A binder for this site has to satisfy a surface that is greasy, aromatic and charged all at once. The target is Prp, a bacterial cysteine protease that trims a ribosomal protein, and the site lies mostly on its β-strands. Target residues V5, I53, A59 and V61 offer nonpolar surface, and Y13 and F96 offer aromatic rings. Among them stand the positive charges of R3, K7 and R63 and the negative charges of E15 and E56. Nonpolar side chains suit the first group, but each charge left without a partner can cost binding.

The target sequence is: MTRVVYKKNHGHYFECTGHSNYDQNGKDLVCAAVSTLCCTLANSLMEKGIEPIAYEDGAVVIRTSEEDLETSTIFHTVMIGFDCLAEQYGDYIEIF

The binder was a nanobody, a single antibody domain that makes contact mainly through three loops, CDR1 to CDR3. Its residues are numbered sequentially along the chain, not by an antibody scheme. The starting sequence is: EVQLVESGGGLVQAGGSLRLSCVASGIDIEDDILAWYRQPPGNERDWVATIVEDSPAYADSVKGRFTVSRDNAKNTLYLQMNSLEPEDTATYYCWDFDNNIWGQGTLVTVSS

A model of the two together, with the target as the first chain:
């Protein structure tokens, strides 16, 4: 189960954690999609000078006080991606 | 005044346990995203654990050994640390995302 947290309160907080399961093809596809979204978010923010708090296998944690339009749009776009995944693979993704 | 105050740090032998507390005053932590971070000597501050509602998450290095929890009635965040290793030596900080407030830290030293 991939655990995704996103809060917009005096900035942005994002956290993606969870276990990958090697035994099923459907779970492999979800892990690949989740990893791509996390990588996209993290690298887009790093290009703006916003460094992740954690960026490791199994965990991406990002916190920023930046509330500018560009930063907010990056989070919004990536969260649409997670929403799309949850609609199709809701048994594998929980969004808080 | 709004503040977070950590306590419970100290010197412990490898394999031992400690329980850290982070008491909030001036704010109510009930619905907040709360976290523990640690700063090893001479290094940057690393994420340890987060709790959102009653859902915890942990860095890989501490999974299975550390447990984060909160007691909203006492306005306190806890970190139970078991099976401590020398690499767990660090100053531990609590953090409240919603108020963007850090504690002053409590030192944990794990000796071999």

Both the structures and the binding outcomes were computed from modelled interfaces; none was measured.

In the starting model, binder W95 and F97 in CDR3 lay against target Y13 and R63, and I33 in CDR1 covered K7 and Y13. In CDR2, T50 hydrogen-bonded to Y13 and E15, S55 hydrogen-bonded to R3 and packed on F96, V52 met V5, and A57 met T17. Framework residue W47 covered A54, A59 and V61, while framework residue D60 sat close to E56, a like charge. Each design below was compared with the incumbent, the best design up to that point.

Binding was evaluated for T50N, W95D and N100D together, and the change was predicted to neither help nor hurt. N50 kept the hydrogen bonds to target Y13 and E15 but lost the packing on E15. D95 gave up the tryptophan's contact with Y13 and R63 for a salt bridge with R63, which D100 also reached. The likely reading is an even trade, with charge pairing making up for lost aromatic packing. The starting design remained the incumbent.

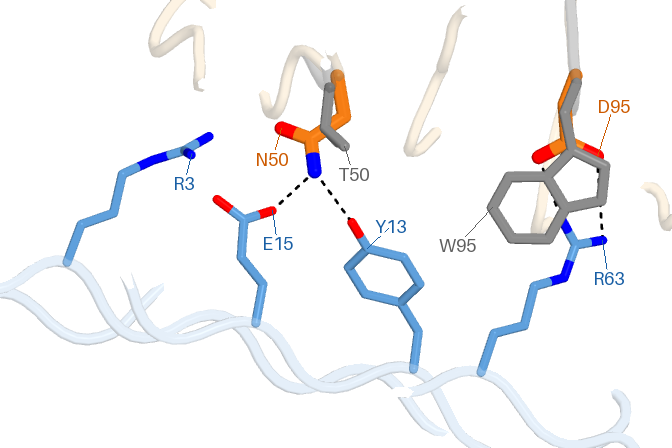
T50N and W95D in close-up, with the old side chains in gray, the new ones in orange, and target residues R3, Y13, E15 and R63 in blue. In every panel, a dashed line is a polar contact in that particular model; the discussion ignores those that don't recur across predictions.

E53F, S55G and F97Y: a far worse binder, by prediction. The model gave no reliable placement for this variant, so its contacts cannot be compared. In the incumbent, S55 held target R3 through its side chain and its backbone, and F97 lay against N9, H12, Y13 and R63. Glycine has no side chain to offer R3, which may have contributed, but the three mutations cannot be separated. The incumbent stood.

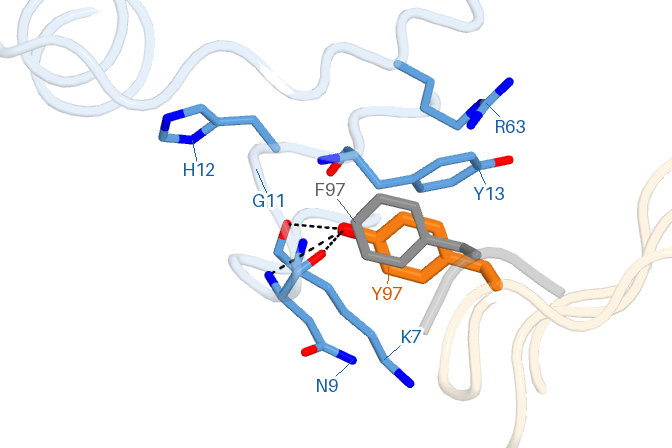
F97Y beside target residues K7, N9, G11, H12, Y13 and R63.

What was modelled next was I33T, V52N and S55D, and the set appeared to leave binding to the target unaffected. The binder settled into a shifted pose. There T33 packed on target Y13 and R63 and hydrogen-bonded to R63, N52 moved from V5 to Y13, and D55 formed salt bridges with R3 and K7. In exchange, T50 lost its contacts with E15, and Y37 no longer packed on I53. New polar and charged contacts probably offset the lost ones. The starting design was kept.

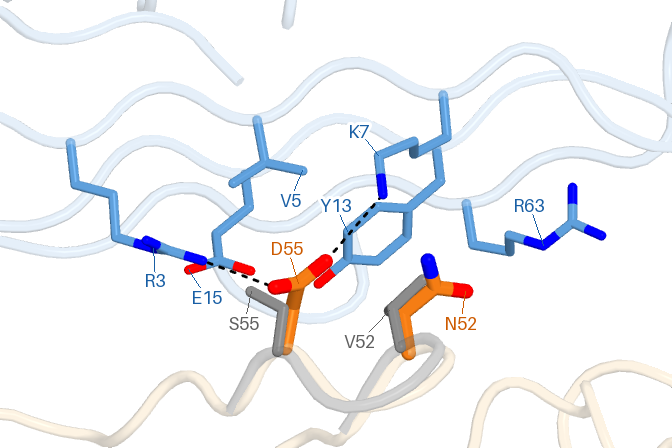
S55D and V52N near target residues R3, V5, K7, Y13, E15 and R63, with the old binder laid onto the new pose.

Once P56G, A59S and D98W were combined, binding was expected to decrease sharply relative to the incumbent. All three positions had been marginal: P56 grazed target R3, A59 grazed E56, and D98 sat near N9 and H10. No trustworthy pose emerged to show what went wrong. Tryptophan is far bulkier than aspartate and may not have fitted beside N9, though the fault could lie with any of the three. None was carried forward.

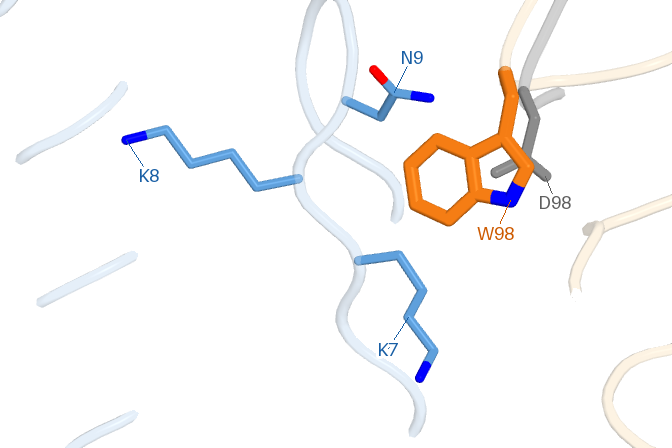
D98W near target residues K7, K8 and N9.

The S55T, P56R and A59K changes together seemed to hurt badly, according to the prediction. Again the variant had no dependable pose. In the incumbent, S55 bonded to target R3 and P56 sat at its edge, so P56R would bring one positive charge toward another. That repulsion is a plausible cause, but not an isolated one, since threonine and lysine arrived with it. The starting design still led.

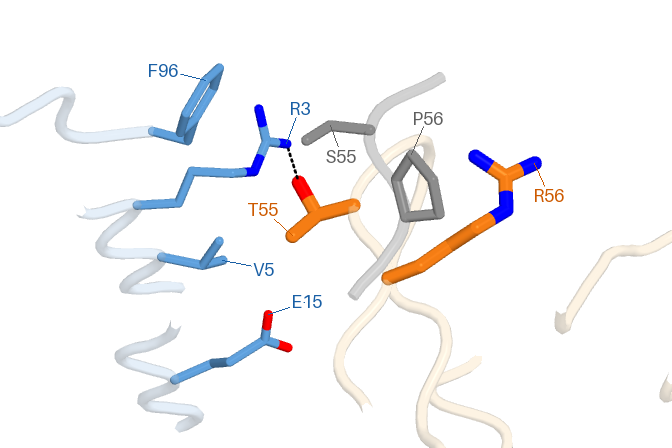
S55T and P56R near target residues R3, V5, E15 and F96.

For the variant carrying A57G, N99Y and N100D, predicted affinity rose by a large margin, and it became the new incumbent. G57 gave up the packing of A57 on target T17 and only skimmed R3, E15 and T17. Y99, like N99, had no steady contact. D100 formed a salt bridge with R63, while the unchanged D60 gained a backbone hydrogen bond to E56 and side-chain hydrogen bonds to the backbone of D57 and G58. I33 let go of Y13, and F97 let go of R63. The new polar contacts plausibly outweighed those losses, but the gain belongs to the set. All three mutations were carried forward.

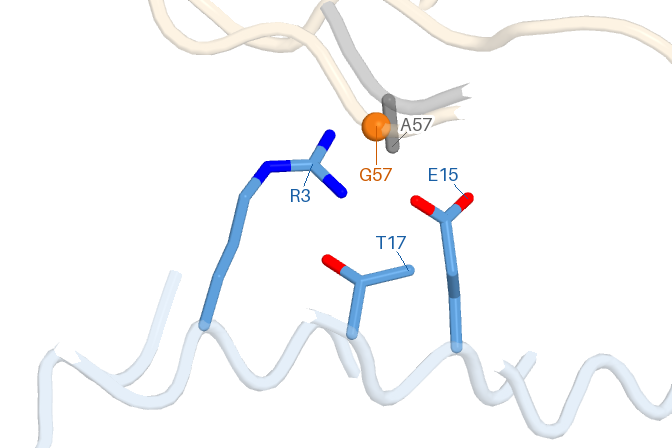
A57G near target residues R3, E15 and T17.

Binding was evaluated for S55G, Y58H and D100L in the new incumbent, and the combination was predicted to hurt it severely. With no clear pose, only the old contacts can guide the reading. S55 had bonded to target R3, Y58 had lightly touched T17 and A59, and D100 had paired with R63. Glycine and leucine can replace neither polar partnership, which probably mattered, though H58 may have contributed. The incumbent was unchanged.

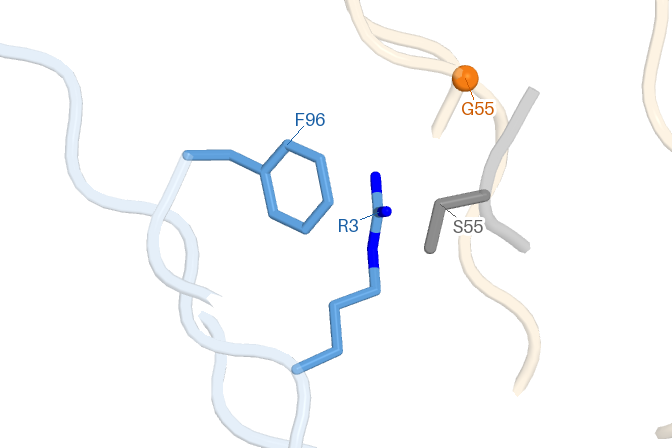
S55G near target residues R3 and F96.

I33V: no real change in predicted binding. This single mutation in CDR1 shortened one branched, nonpolar side chain into another. I33 had packed on target K7; V33 packed on K7 and also reached Y13. The two residues are so alike in character that a level result is unsurprising. Isoleucine stayed.

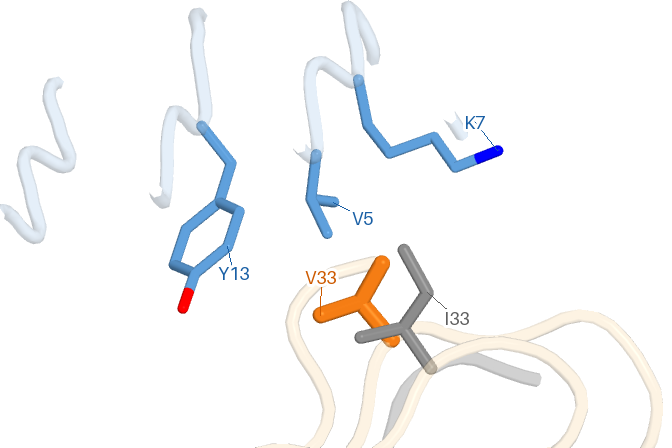
I33V near target residues V5, K7 and Y13.

What was modelled in this case was I33Y, T50N and G57Y, and the trio appeared to impair binding to the target greatly. No convincing pose was found. I33 had rested on target K7, T50 had bonded to Y13 and E15, and G57 had occupied a tight spot by R3, E15 and T17. Two bulky tyrosines in place of smaller residues may have been too much to accommodate, but the set does not show which mutation was responsible. The incumbent held.

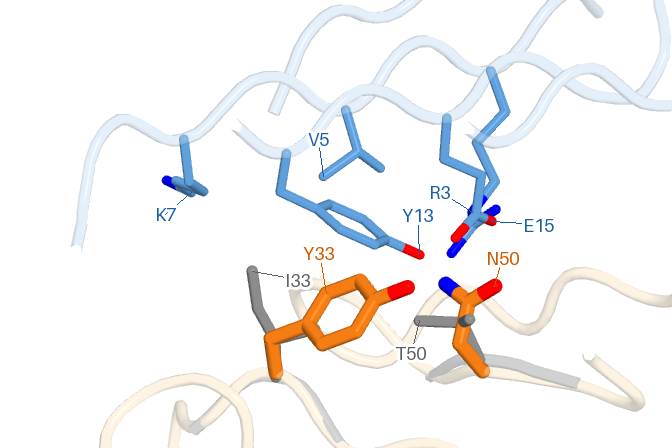
T50N and I33Y near target residues R3, V5, K7, Y13 and E15, with the variant laid onto the earlier design's pose.

Once S55R, Y58H and F97V were introduced, binding was expected to fall far below the incumbent. Here the pose could be read. R55 merely brushed target R3, E94 and F96, where S55 had bonded to R3 and packed on F96. H58 had no steady contact, and V97 kept Y13 but lost K7 and N9. D98 gained a salt bridge with K7, while D60 lost its hydrogen bonds to the backbone of D57 and G58. Like charges at R55 and R3 probably contributed, alongside the other losses. Nothing was carried forward.

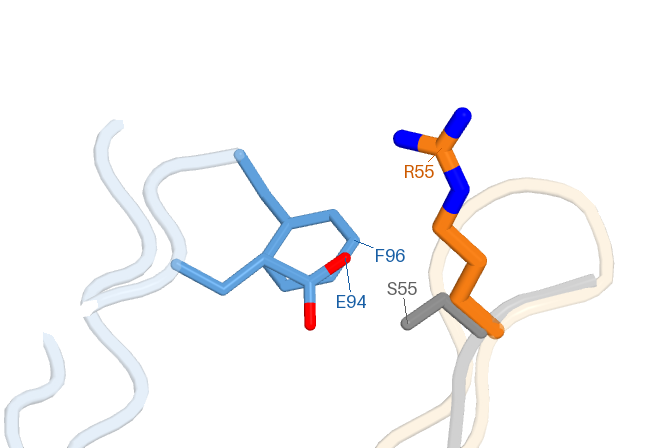
S55R near target residues E94 and F96, with the old binder laid onto the new pose.

The E53R change seemed to do nothing to predicted binding. Although it reversed the charge at this CDR2 position, E53 and R53 alike packed on target F96. Around it, I33 gained V5 and Y13 and D98 gained K7, while D60 lost its hydrogen bond to the backbone of D57. Packing on an uncharged ring may depend little on the sign of the charge, which would fit the level result. Glutamate was retained.

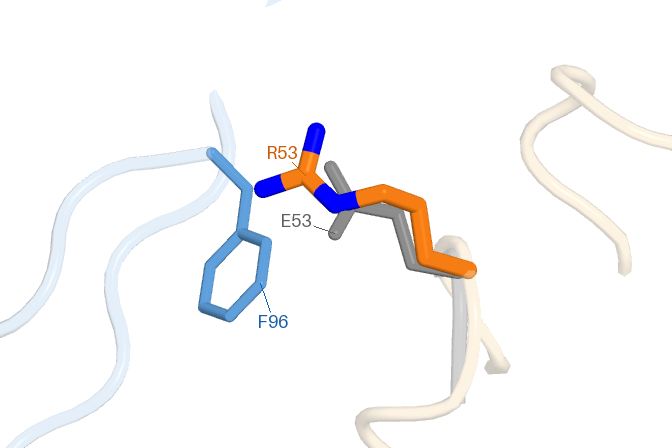
E53R near target residue F96.

For the S55D variant, a single mutation, predicted affinity fell steeply. D55 formed a salt bridge with target R3 and still packed on F96, but both of S55's hydrogen bonds to R3 were gone. E53 also lost its packing on F96, and D60 lost its backbone hydrogen bond to E56. The added charge pair apparently did not repay those losses. The earlier design with D55 had stayed level, but in a shifted pose and with two other mutations. Serine was kept.

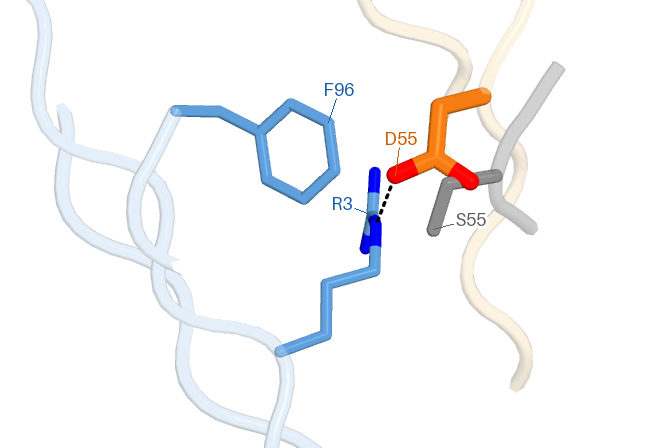
S55D near target residues R3 and F96.

Binding was evaluated for D98S alone, which was predicted to help, and it became the incumbent. The contacts do not explain the gain: in CDR3, D98 and S98 made the same backbone hydrogen bond to target N9. One possibility is that the aspartate's charge had no steady partner in the incumbent, so that a neutral side chain was less costly there.

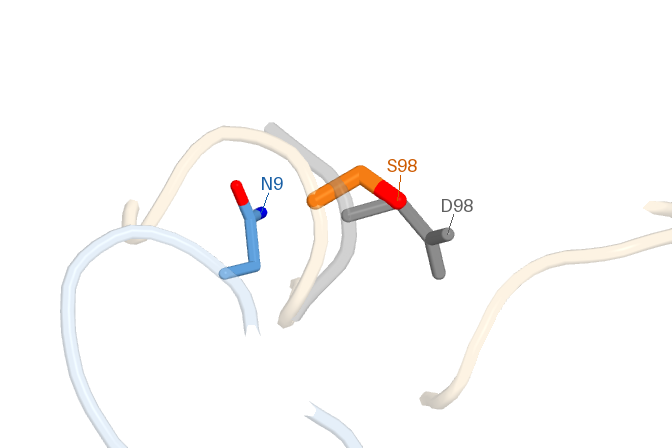
D98S near target residue N9.

W95E: a worse binder, by prediction. W95 had packed on target Y13 and R63; E95 formed a salt bridge with R63 but lost Y13, though F97 gained packing on R63. The likely cost was the broad aromatic contact. W95D had earlier come out level, but it arrived together with D100, whereas here D100 was already present. Tryptophan remained.

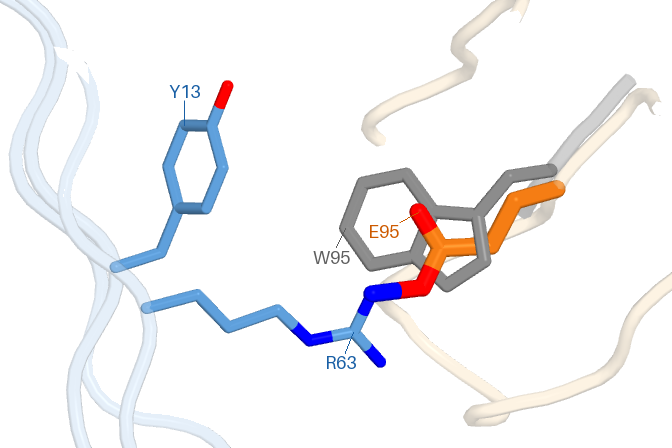
W95E near target residues Y13 and R63.

What was modelled next was D31N, I33L and F97M, and together they appeared to enhance binding to the target. N31, like D31, had no steady contact. L33 packed on target Y13 instead of K7, and M97 kept K7 and Y13 while releasing N9. The unchanged W47 gained packing on E15. Both new nonpolar side chains suited the ring of Y13, a reasonable but partial explanation, since the three were not separated. All three entered the incumbent.

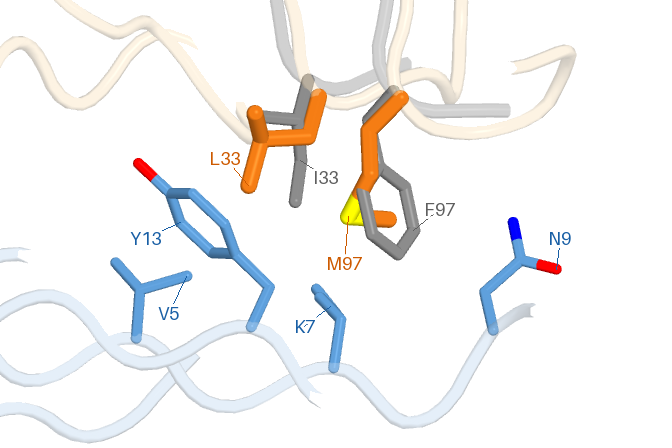
F97M and I33L near target residues V5, K7, N9 and Y13.

Once T50P, E53R and A59Q were combined, binding was expected to drop far below the incumbent. No usable pose was produced. T50 had hydrogen-bonded to target Y13 and E15, and proline's side chain cannot do so, which is a likely part of the loss. E53R had been level on its own in an earlier incumbent, while A59Q was never seen alone. The incumbent was kept.

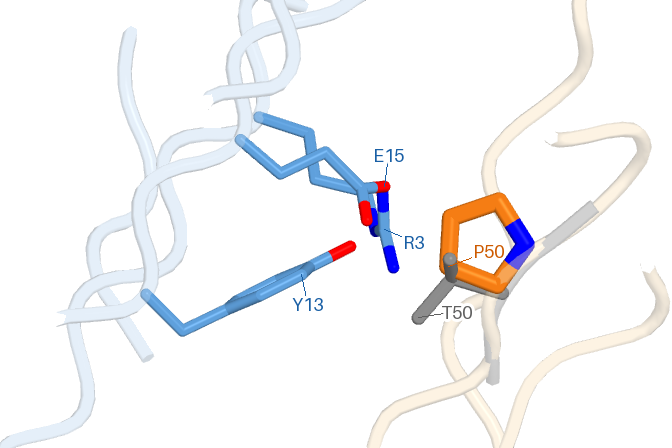
T50P near target residues R3, Y13 and E15, with the variant laid onto the earlier design's pose.

The S55F change, made alone, seemed to hurt predicted binding. F55 kept the backbone hydrogen bond to target R3 and the packing on F96, but lost the side-chain hydrogen bond to R3, and V52 lost its packing on V5. Phenylalanine's nonpolar ring cannot replace serine's polar group, which probably accounts for some of the decline. Serine stayed.

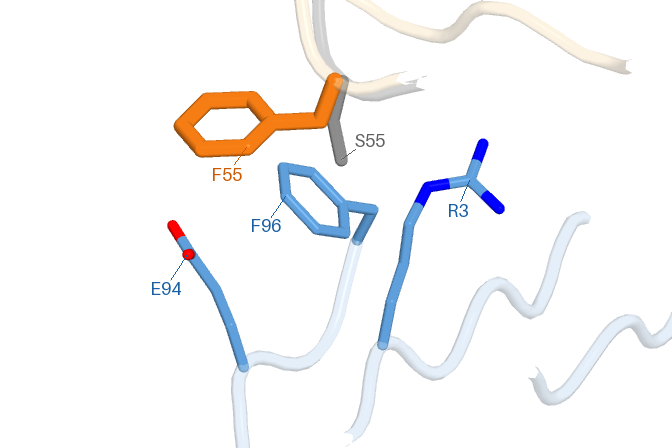
S55F near target residues R3, E94 and F96.

The best design overall was therefore the one that brought in D31N, I33L and F97M on top of A57G, N99Y, N100D and D98S. It was predicted to bind far better than the starting design, and its modelled interface was a confident one. Its sequence is: EVQLVESGGGLVQAGGSLRLSCVASGIDIENDLLAWYRQPPGNERDWVATIVEDSPGYADSVKGRFTVSRDNAKNTLYLQMNSLEPEDTATYYCWDMSYDIWGQGTLVTVSS

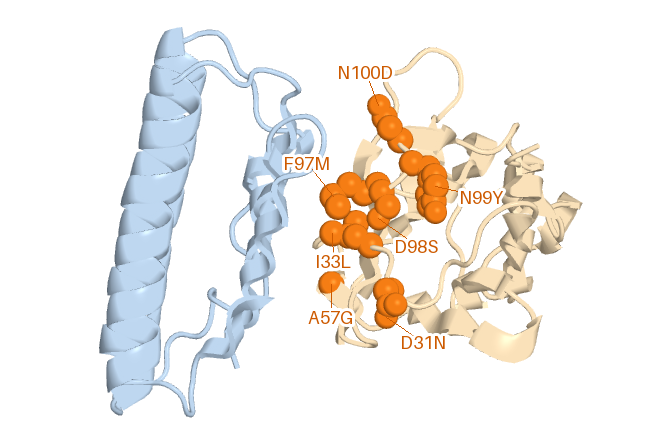
The whole final complex, with the target in pale blue, the binder in pale orange, and the side chains that differ from the start as orange spheres.

The predictions favor a binder that meets this target with a small polar center and nonpolar flanks. Position 55 is the clearest case. Serine bonds to target R3 and still packs on F96; aspartate and phenylalanine were each worse alone, and glycine, threonine and arginine appeared only in sets that failed. Aspartate was tolerated once, in a shifted pose. Position 50 also favors a small side chain that can hydrogen-bond to Y13 and E15. Threonine served throughout, asparagine gave mixed results in combinations, and proline appeared only in a failed one.

Around Y13 and K7, position 33 favors a medium-sized aliphatic residue, and position 97 accepts phenylalanine or methionine. Position 95 favors tryptophan over glutamate, because a salt bridge to R63 did not replace its packing on Y13. Position 53 needs contact with F96 more than a particular charge. D60, never changed, holds the backbone near E56 and G58 despite the like charge of E56.

Other lessons are less certain. Serine at 98 helped by itself, for reasons the contacts do not show. Glycine at 57 and aspartate at 100 arrived in a successful set, but D100's salt bridge with R63 is not among the final design's main contacts. What to avoid is added positive charge beside R3, bulk at position 57, and the loss of polar groups at 50 and 55. The first two warnings rest on combined mutations, so they are cautions rather than rules.